Mutating a minibinder against a Pseudoalteromonas IrrE N-terminal-like domain

The starting design is a 67-residue helical minibinder that lays its first, second and fourth helices against an IrrE N-terminal-like domain-containing protein from Pseudoalteromonas. All the structures and binding outcomes here are computed, and none has been measured.

The target, possibly one domain of the full protein: MQEQTQQILSFLRQIQLPFELKCFSNKKTFLPGLKLQQGVLQIDLASLLYPGDILHEAGHVAVCEPKERHLLSDNVYQSGRNKDWMHGEEMAAIAWSVAAAKHIGLPLEVVFHPNGYKGQSAHWVEVFSNSAGFGYPLLGVWDMLDPERGFPHMRCWIREVSWV

The starting binder: MDFEYLRELIRSSKNPAEVVIIIAAALFLSEKTGLSVEELLEQAKDPEELKKMKKDFEEFVDSVRQR

The predicted pose of the binder on its target:
């Protein structure tokens, strides 16, 4: 198992975000080697291409409206949830993955890998290396940020604030 | 950032999901344009500006989904 993947899984265990290691047996998934099933992150290590995708999907679980988290499926946008909620959560999931990478000590290129973001990954690495970027105010709205240090420092990694 | 201000915008709305996407769009565009989030939230009161902001934001969300 790749060292960066080991670091990410260790972090998920520390914050108590559940995941399962499985074999997908050639089933196609939205992200290689990853899927959500009823809000639980499932990882096929043999099929995984980008370790940072674990943080991105974990971010969706983490920032998801708590009462709807069980609806998360292979593609988060096919959960039947309100589209505007999901778009807001996408922003927060990106910020969450950045905070996680910085907390673990991973380069942001792990999250913003070359085969993502329509080739804009290098731009987002620059943005989040030089500023707080975008998305973090939603983490603040949900009381997930360290109130004294602010983003990227977190006091709660899994959203508990419900709006439904 | 004034998180309580943002919470109050969401709480006071008849359509909280729409407020959330407006906030998300303003956050994204603030980084892109250099305007403050507050300036962008004020611009979002104009329906034509809001339409532009949402379109730009939705293009970004699509890019996150591209592999």
């Amino acid at each position: 198992m790749q060292e960066q993947t080991q670091q990410i899984l260790s972090f998920l265990r520390q914050i108590q975000l559940p995941f399962e290691l499985k074999c997908f047996s050639n089933k196609k998934t939205f992200l290689p080697g990853l899927k959500l099933q009823q809000g639980v992150l499932q990882i096929d290590l043999a099929s995984l291409l980008y370790p940072g995708d674990i943080l991105h999907e974990a971010g969706h679980v983490a920032v998801c409206e708590p009462k709807e988290r069980h609806l998360l499926s292979d593609n988060v946008y096919q959960s039947g949830r309100n589209k505007d909620w999901m778009h807001g959560e996408e922003m927060a999931a990106i910020a969450w993955s950045v905070a996680a990478a910085k907390h673990i000590g991973l380069p942001l290129e792990v999250v913003f890998h070359p085969n993502g973001y329509k080739g804009q990954s290098a731009h987002w690495v620059e943005v989040f290396s030089n500023s707080a970027g975008f998305g973090y105010p939603l983490l603040g709205v949900w009381d997930m940020l360290d109130p004294e240090r602010g983003f990227p420092h977190m006091r709660c990694w899994i959203r508990e604030v419900s709006w439904v | 950032m004034d998180f309580e201000y943002l919470r109050e915008l969401i709480r006071s709305s008849k359509n909280p999901a729409e407020v959330v996407i407006i906030i998300a769009a303003a956050l994204f565009l603030s980084e892109k344009t250099g305007l403050s989030v507050e300036e962008l939230l004020e611009q979002a009161k104009d329906p034509e500006e809001l339409k532009k902001m949402k379109k730009d934001f939705e293009e970004f969300v699509d890019s996150v989904r591209q592999r």

Helix 1 covers the target around Pro137 and Val141. Helix 2 runs from target Trp85 toward Val127, and helix 4 lies over target His87, Met91 and Trp124. Each mutant is compared with the parent, meaning the best design so far.

Glu58→Gln with Arg67→Asn leaves predicted binding about the same. Gln58 turns a marginal contact with target His87 into a hydrogen bond. At the binder's tail, Asn67 gives up the arginine's salt bridge to target Asp53 and hydrogen bond to His113. Either the effects cancel or these polar contacts are worth little, and neither mutation is kept.

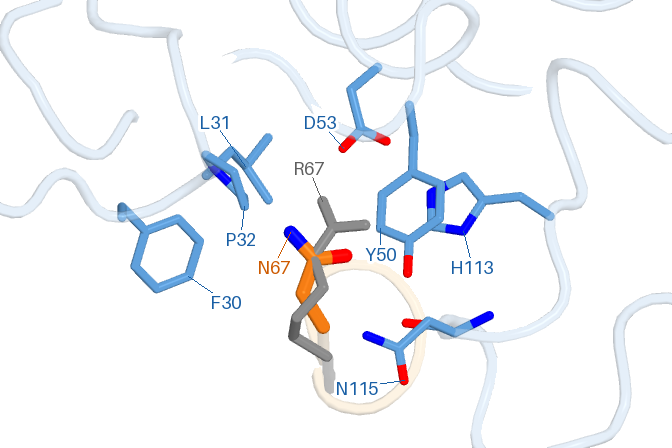
Arg67→Asn near target Asp53, His113 and Asn115, with the old side chain gray, the new one orange and target residues blue. Each close-up shows one of several predicted models, with close polar atoms joined by dashes; the text goes by what most predictions agree on, which may be fewer bonds.

Phe3→Trp with Glu31→Asn ranks level with the parent and is set aside. The larger ring stays against target Tyr136, Pro137 and Gly140, trading Leu145 for Val141. Asn31, shorter than the glutamate, loses target Val127 and finds no stable partner.

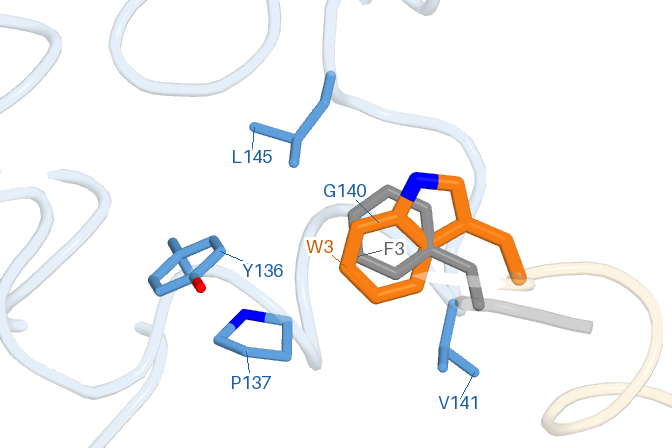
Phe3→Trp beside target Tyr136, Pro137, Gly140, Val141 and Leu145.

Glu31→Val with Arg65→Lys brings no predicted gain or loss, so the parent stays. Binder position 31 moves from target Val127 to Phe134, while binder Phe28 loses that same ring and Trp124, perhaps an even exchange. Lys65, another long, positive side chain, rests against target Tyr77 as the arginine does.

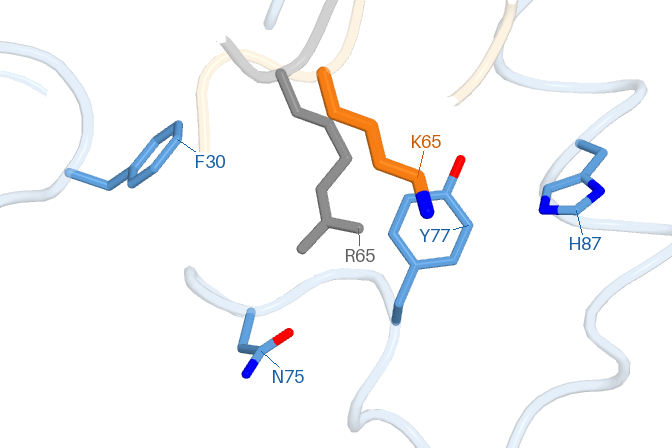
Arg65→Lys with target Phe30, Asn75, Tyr77 and His87.

Glu58→Tyr with Arg67→Asp also comes out even in the prediction. Tyr58 reaches further than the glutamate, lying against target Lys83, Asp84 and His87 and hydrogen bonding to Asp84. Asp67 reverses the tail residue's charge and loses the links to target Asp53 and His113. The binder shifts as well, making the effects hard to separate, and the pair is dropped.

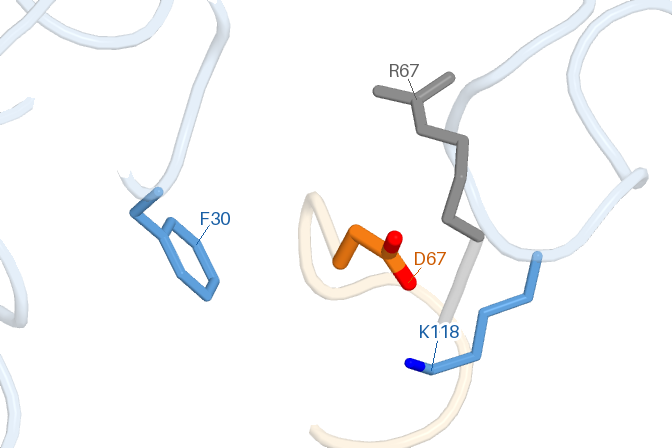
Arg67→Asp near target Phe30 and Lys118, with the old binder laid onto the new pose.

Glu31→Tyr is predicted to bind better and becomes the parent. Where the glutamate touches target Val127, the tyrosine lies against Gly133 and Phe134. A ring probably suits this nonpolar patch because it covers a broad surface without the cost of pulling water off a carboxylate. Contacts elsewhere adjust too, with binder Leu27 reaching target Leu138 and binder Val64 reaching target Trp124.

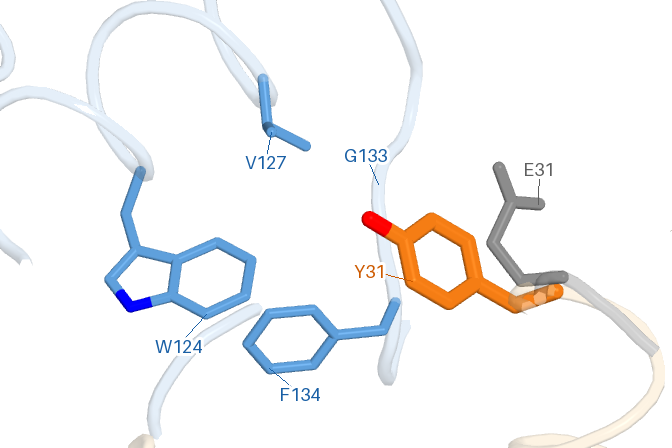
Glu31→Tyr with target Trp124, Val127, Gly133 and Phe134, the old binder laid onto the new pose.

With Leu6→Lys, predicted binding is far weaker, and leucine stays. Both side chains touch target Val141, so the likely problem is chemistry: lysine brings a charge to a hydrophobic contact and gains no acidic partner. Binder Met1, Val20 and Leu27 also lose nonpolar contacts, suggesting that the disturbance spreads into helix 2.

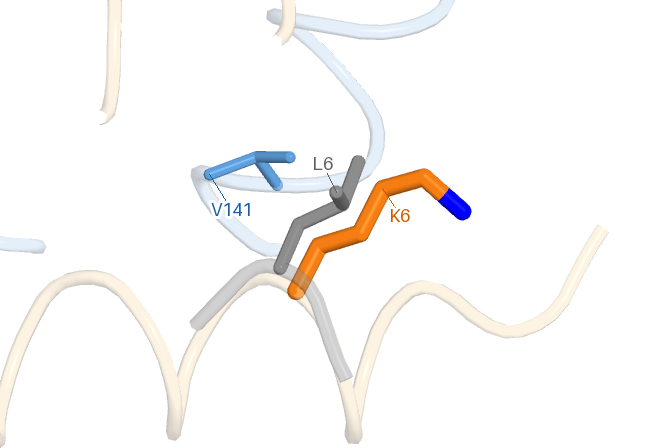
Leu6→Lys beside target Val141.

Tyr31→Phe ranks about the same as the parent, which keeps its tyrosine. Phenylalanine retains target Gly133 and Phe134 and adds Val127. Since removing the hydroxyl has no clear cost, the ring is probably what matters at this position.

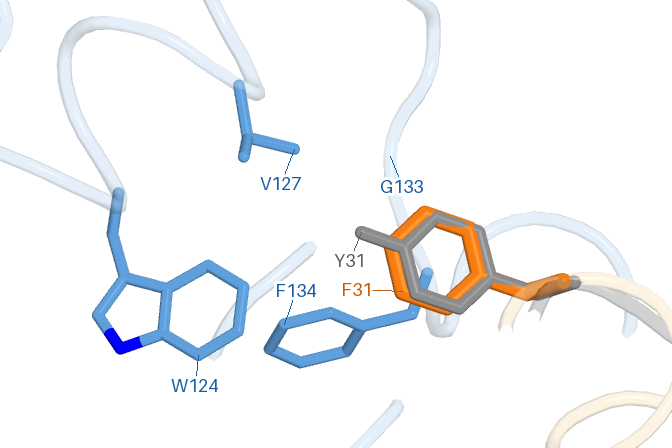
Tyr31→Phe with target Trp124, Val127, Gly133 and Phe134.

Phe3→Met gives a predicted loss and is not kept. The parent's ring spans target Pro137, Gly140, Val141 and Leu145, whereas methionine reaches only the first two. Hydrophobicity alone seems insufficient here. A broad, rigid side chain appears to cover the patch better, consistent with tryptophan being tolerated earlier.

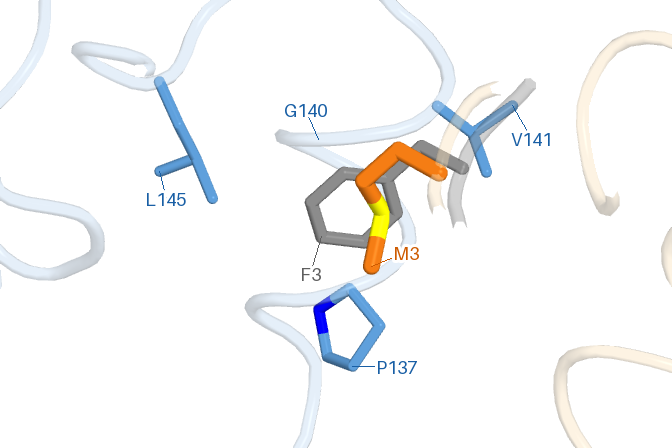
Phe3→Met with target Pro137, Gly140, Val141 and Leu145.

Phe60→Trp comes out far ahead in the prediction and is carried forward alongside Tyr31. Both rings sit on helix 4 against target Met91, Trp124 and Phe134, so the partners alone do not explain the size of the gain. Plausibly the larger indole fills this hydrophobic site more completely. Nearby, binder Leu27 picks up target Met91, and binder Phe28 picks up target Phe134.

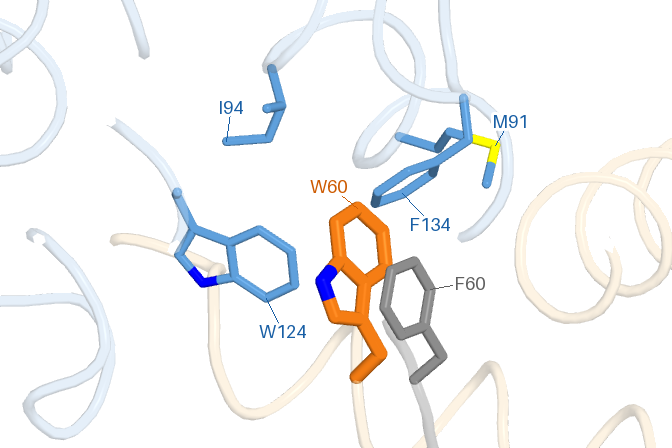
Phe60→Trp among target Met91, Ile94, Trp124 and Phe134.

Ile21→Gln makes no real difference to predicted binding and is left behind. The glutamine keeps the contact from helix 2 to target Asp84 and adds a hydrogen bond to His87. A new hydrogen bond often yields little, because both partners give up bonds to water to form it.

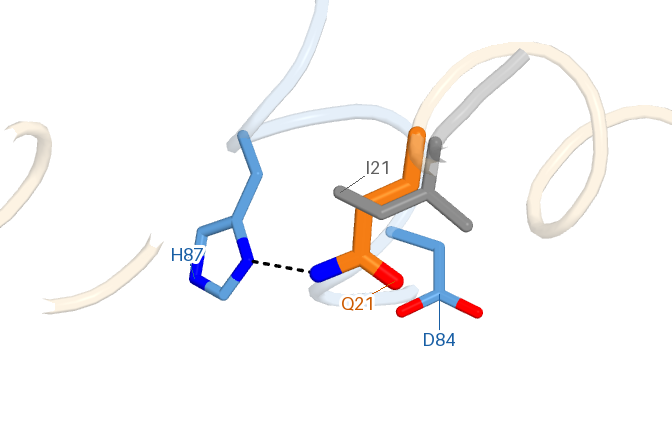
Ile21→Gln beside target Asp84 and His87.

Val61→Ala ranks lower, so valine remains. Valine touches target His87 and Glu90, while alanine reaches only His87, probably leaving a gap next to binder Trp60. Binder Arg67 also loses a salt bridge to target Glu57 and a hydrogen bond to the Asp74 backbone, which may contribute.

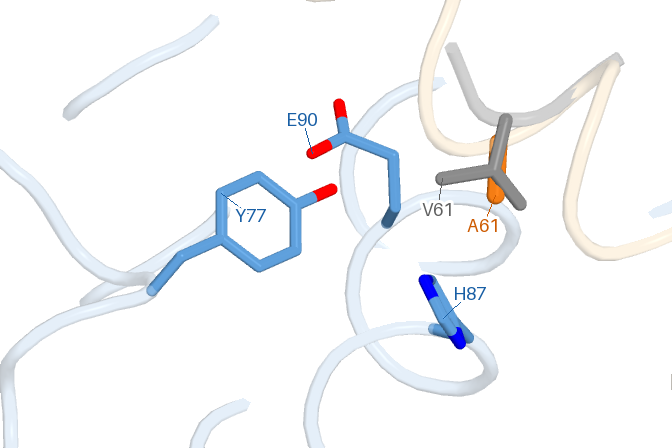
Val61→Ala with target Tyr77, His87 and Glu90.

Ile10→Met is predicted to bind about as well as the parent and is not adopted. Methionine holds on to target Trp163 and extends to Val141, and binder Val20 also reaches that tryptophan. The cost of ordering a more flexible side chain may offset the added contact.

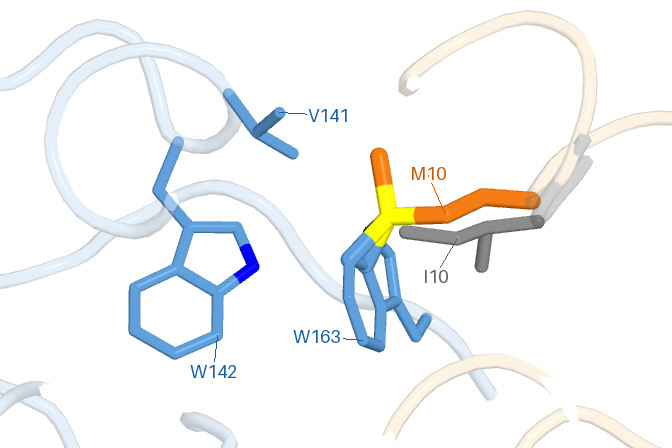
Ile10→Met with target Val141, Trp142 and Trp163.

Ile21→Lys with Ser63→Ile makes predicted binding stronger, and both join the parent. Where isoleucine simply rests against target Asp84, Lys21 forms a salt bridge with it and hydrogen bonds to His87. An unfavorable approach between binder Glu58 and target Asp84 also disappears. Ile63 replaces a glancing serine contact with fuller coverage of target Tyr117, Lys118 and Gln120. Both changes make chemical sense, but this mutant cannot divide the credit.

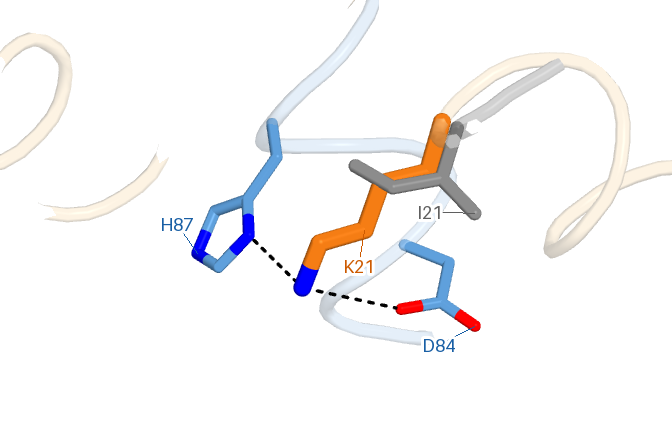
Ile21→Lys beside target Asp84 and His87.

Leu27→Phe ties with the parent in the prediction, and leucine stays. The ring keeps target Pro137 and reaches Tyr136 but lets go of Met91 and Leu138. It appears to exchange one stretch of hydrophobic surface for another.

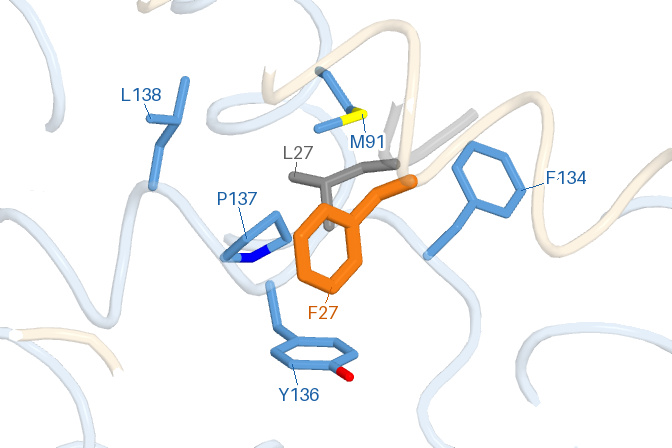
Leu27→Phe with target Met91, Tyr136, Pro137 and Leu138.

After Glu18→Ala, predicted binding is essentially unchanged, as is the parent. Either residue only grazes target Asp84. Removing an acid near another acid might be expected to help, but this position seems too peripheral to matter.

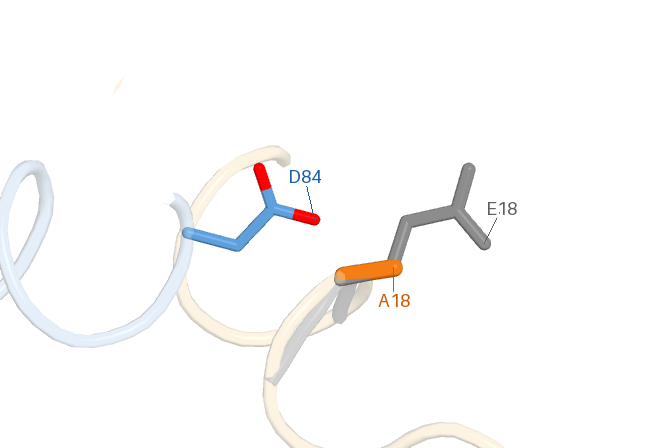
Glu18→Ala near target Asp84.

Lys21→Gly with Glu58→Phe ranks alongside the parent and is not kept. Glycine loses the salt bridge to target Asp84 and the hydrogen bond to His87, while Phe58 leans on His87 as the glutamate does. This hints that Lys21 is dispensable, although Phe58 could be making up for its loss.

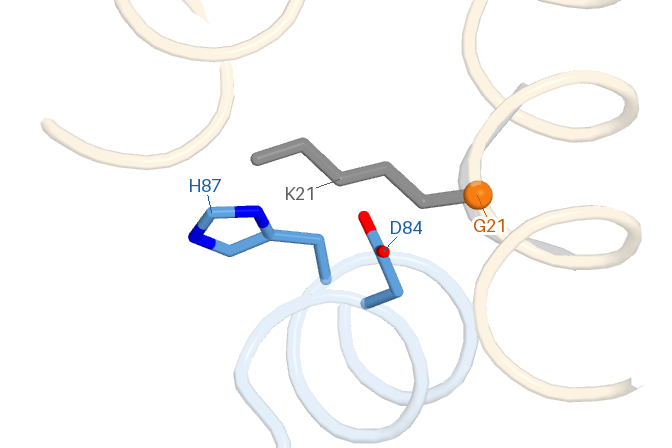
Lys21→Gly beside target Asp84 and His87.

Phe57→Gln with Trp60→Lys is predicted to bind far worse and is discarded. Gln57 loses target Met91 and scarcely reaches His87. Lys60 makes no lasting contact where the tryptophan meets target Met91, Ile94, Trp124 and Phe134. Replacing both rings with polar side chains probably strips out the hydrophobic center of the interface, though each mutation's share is unknown.

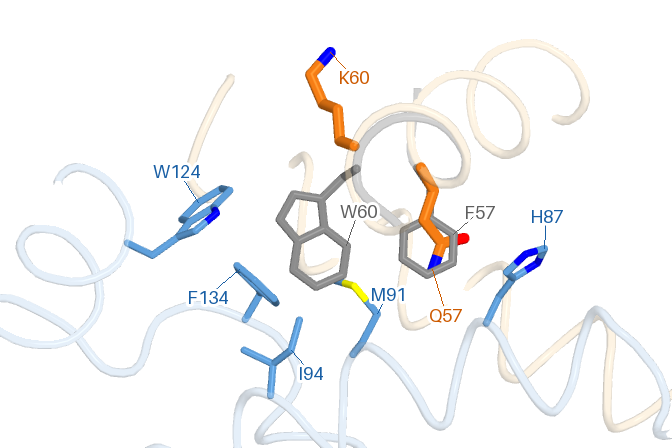
Trp60→Lys and Phe57→Gln with target His87, Met91, Ile94, Trp124 and Phe134.

Ala24→Ile with Phe57→Trp produces a large predicted loss, and neither is retained. Ile24 meets target Trp85 and Gly88 in place of Met91, while Trp57 keeps target His87 and Met91. The binder shifts, and its Pro16 and Ala17 come away from target Trp85. The likely cause is crowding from two enlarged side chains, though either could be mainly responsible.

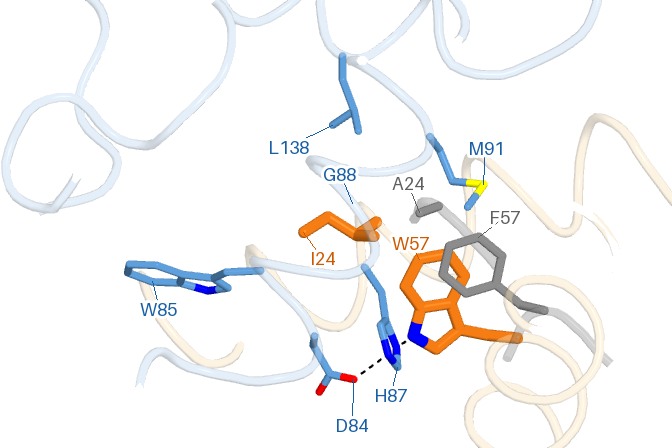
Ala24→Ile and Phe57→Trp with target Trp85, His87, Gly88 and Met91.

Arg65→Met is neutral in the prediction, so arginine stays. Methionine lies against target Tyr77 just as arginine does, suggesting that this contact does not depend on a positive charge.

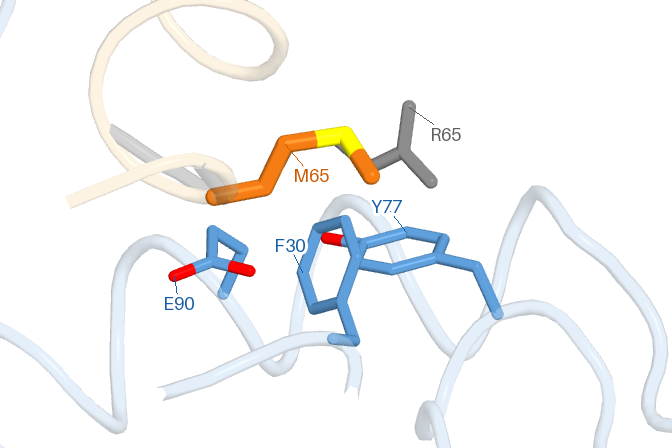
Arg65→Met with target Phe30, Tyr77 and Glu90.

The best design overall carries Ile21→Lys, Glu31→Tyr, Phe60→Trp and Ser63→Ile. It is predicted to bind far better than the start, and its interface is modelled with confidence.

Its sequence: MDFEYLRELIRSSKNPAEVVKIIAAALFLSYKTGLSVEELLEQAKDPEELKKMKKDFEEWVDIVRQR

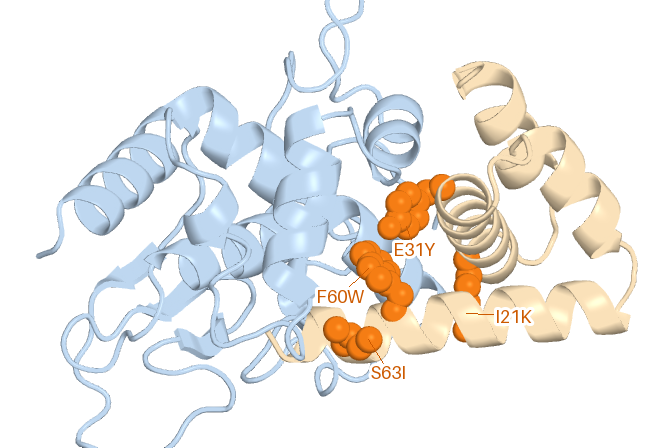
The whole final complex, with the target pale blue, the binder pale orange and side chains that differ from the start as orange spheres.

The predictions favor, above all, a binder that fills the hydrophobic site formed by target Met91, Ile94, Trp124 and Phe134. Tryptophan at binder position 60 does this best among the residues tried, flanked by Phe57 and Val61. They also favor an aromatic ring at binder position 31 against target Phe134, another at position 3 over target Pro137, and a nonpolar residue such as leucine at position 6 against target Val141. Binder Lys21 and Ile63 help as a pair, facing target Asp84 and the Tyr117 loop respectively.

Binder positions 18, 58, 65 and 67 look tolerant, and extra hydrogen bonds to target His87 bring no clear predicted gain. The changes to avoid, by these predictions, are a charge at binder position 6, smaller side chains at 3 or 61, polar replacements for the rings at 57 and 60 together, and added bulk at 24 and 57 together.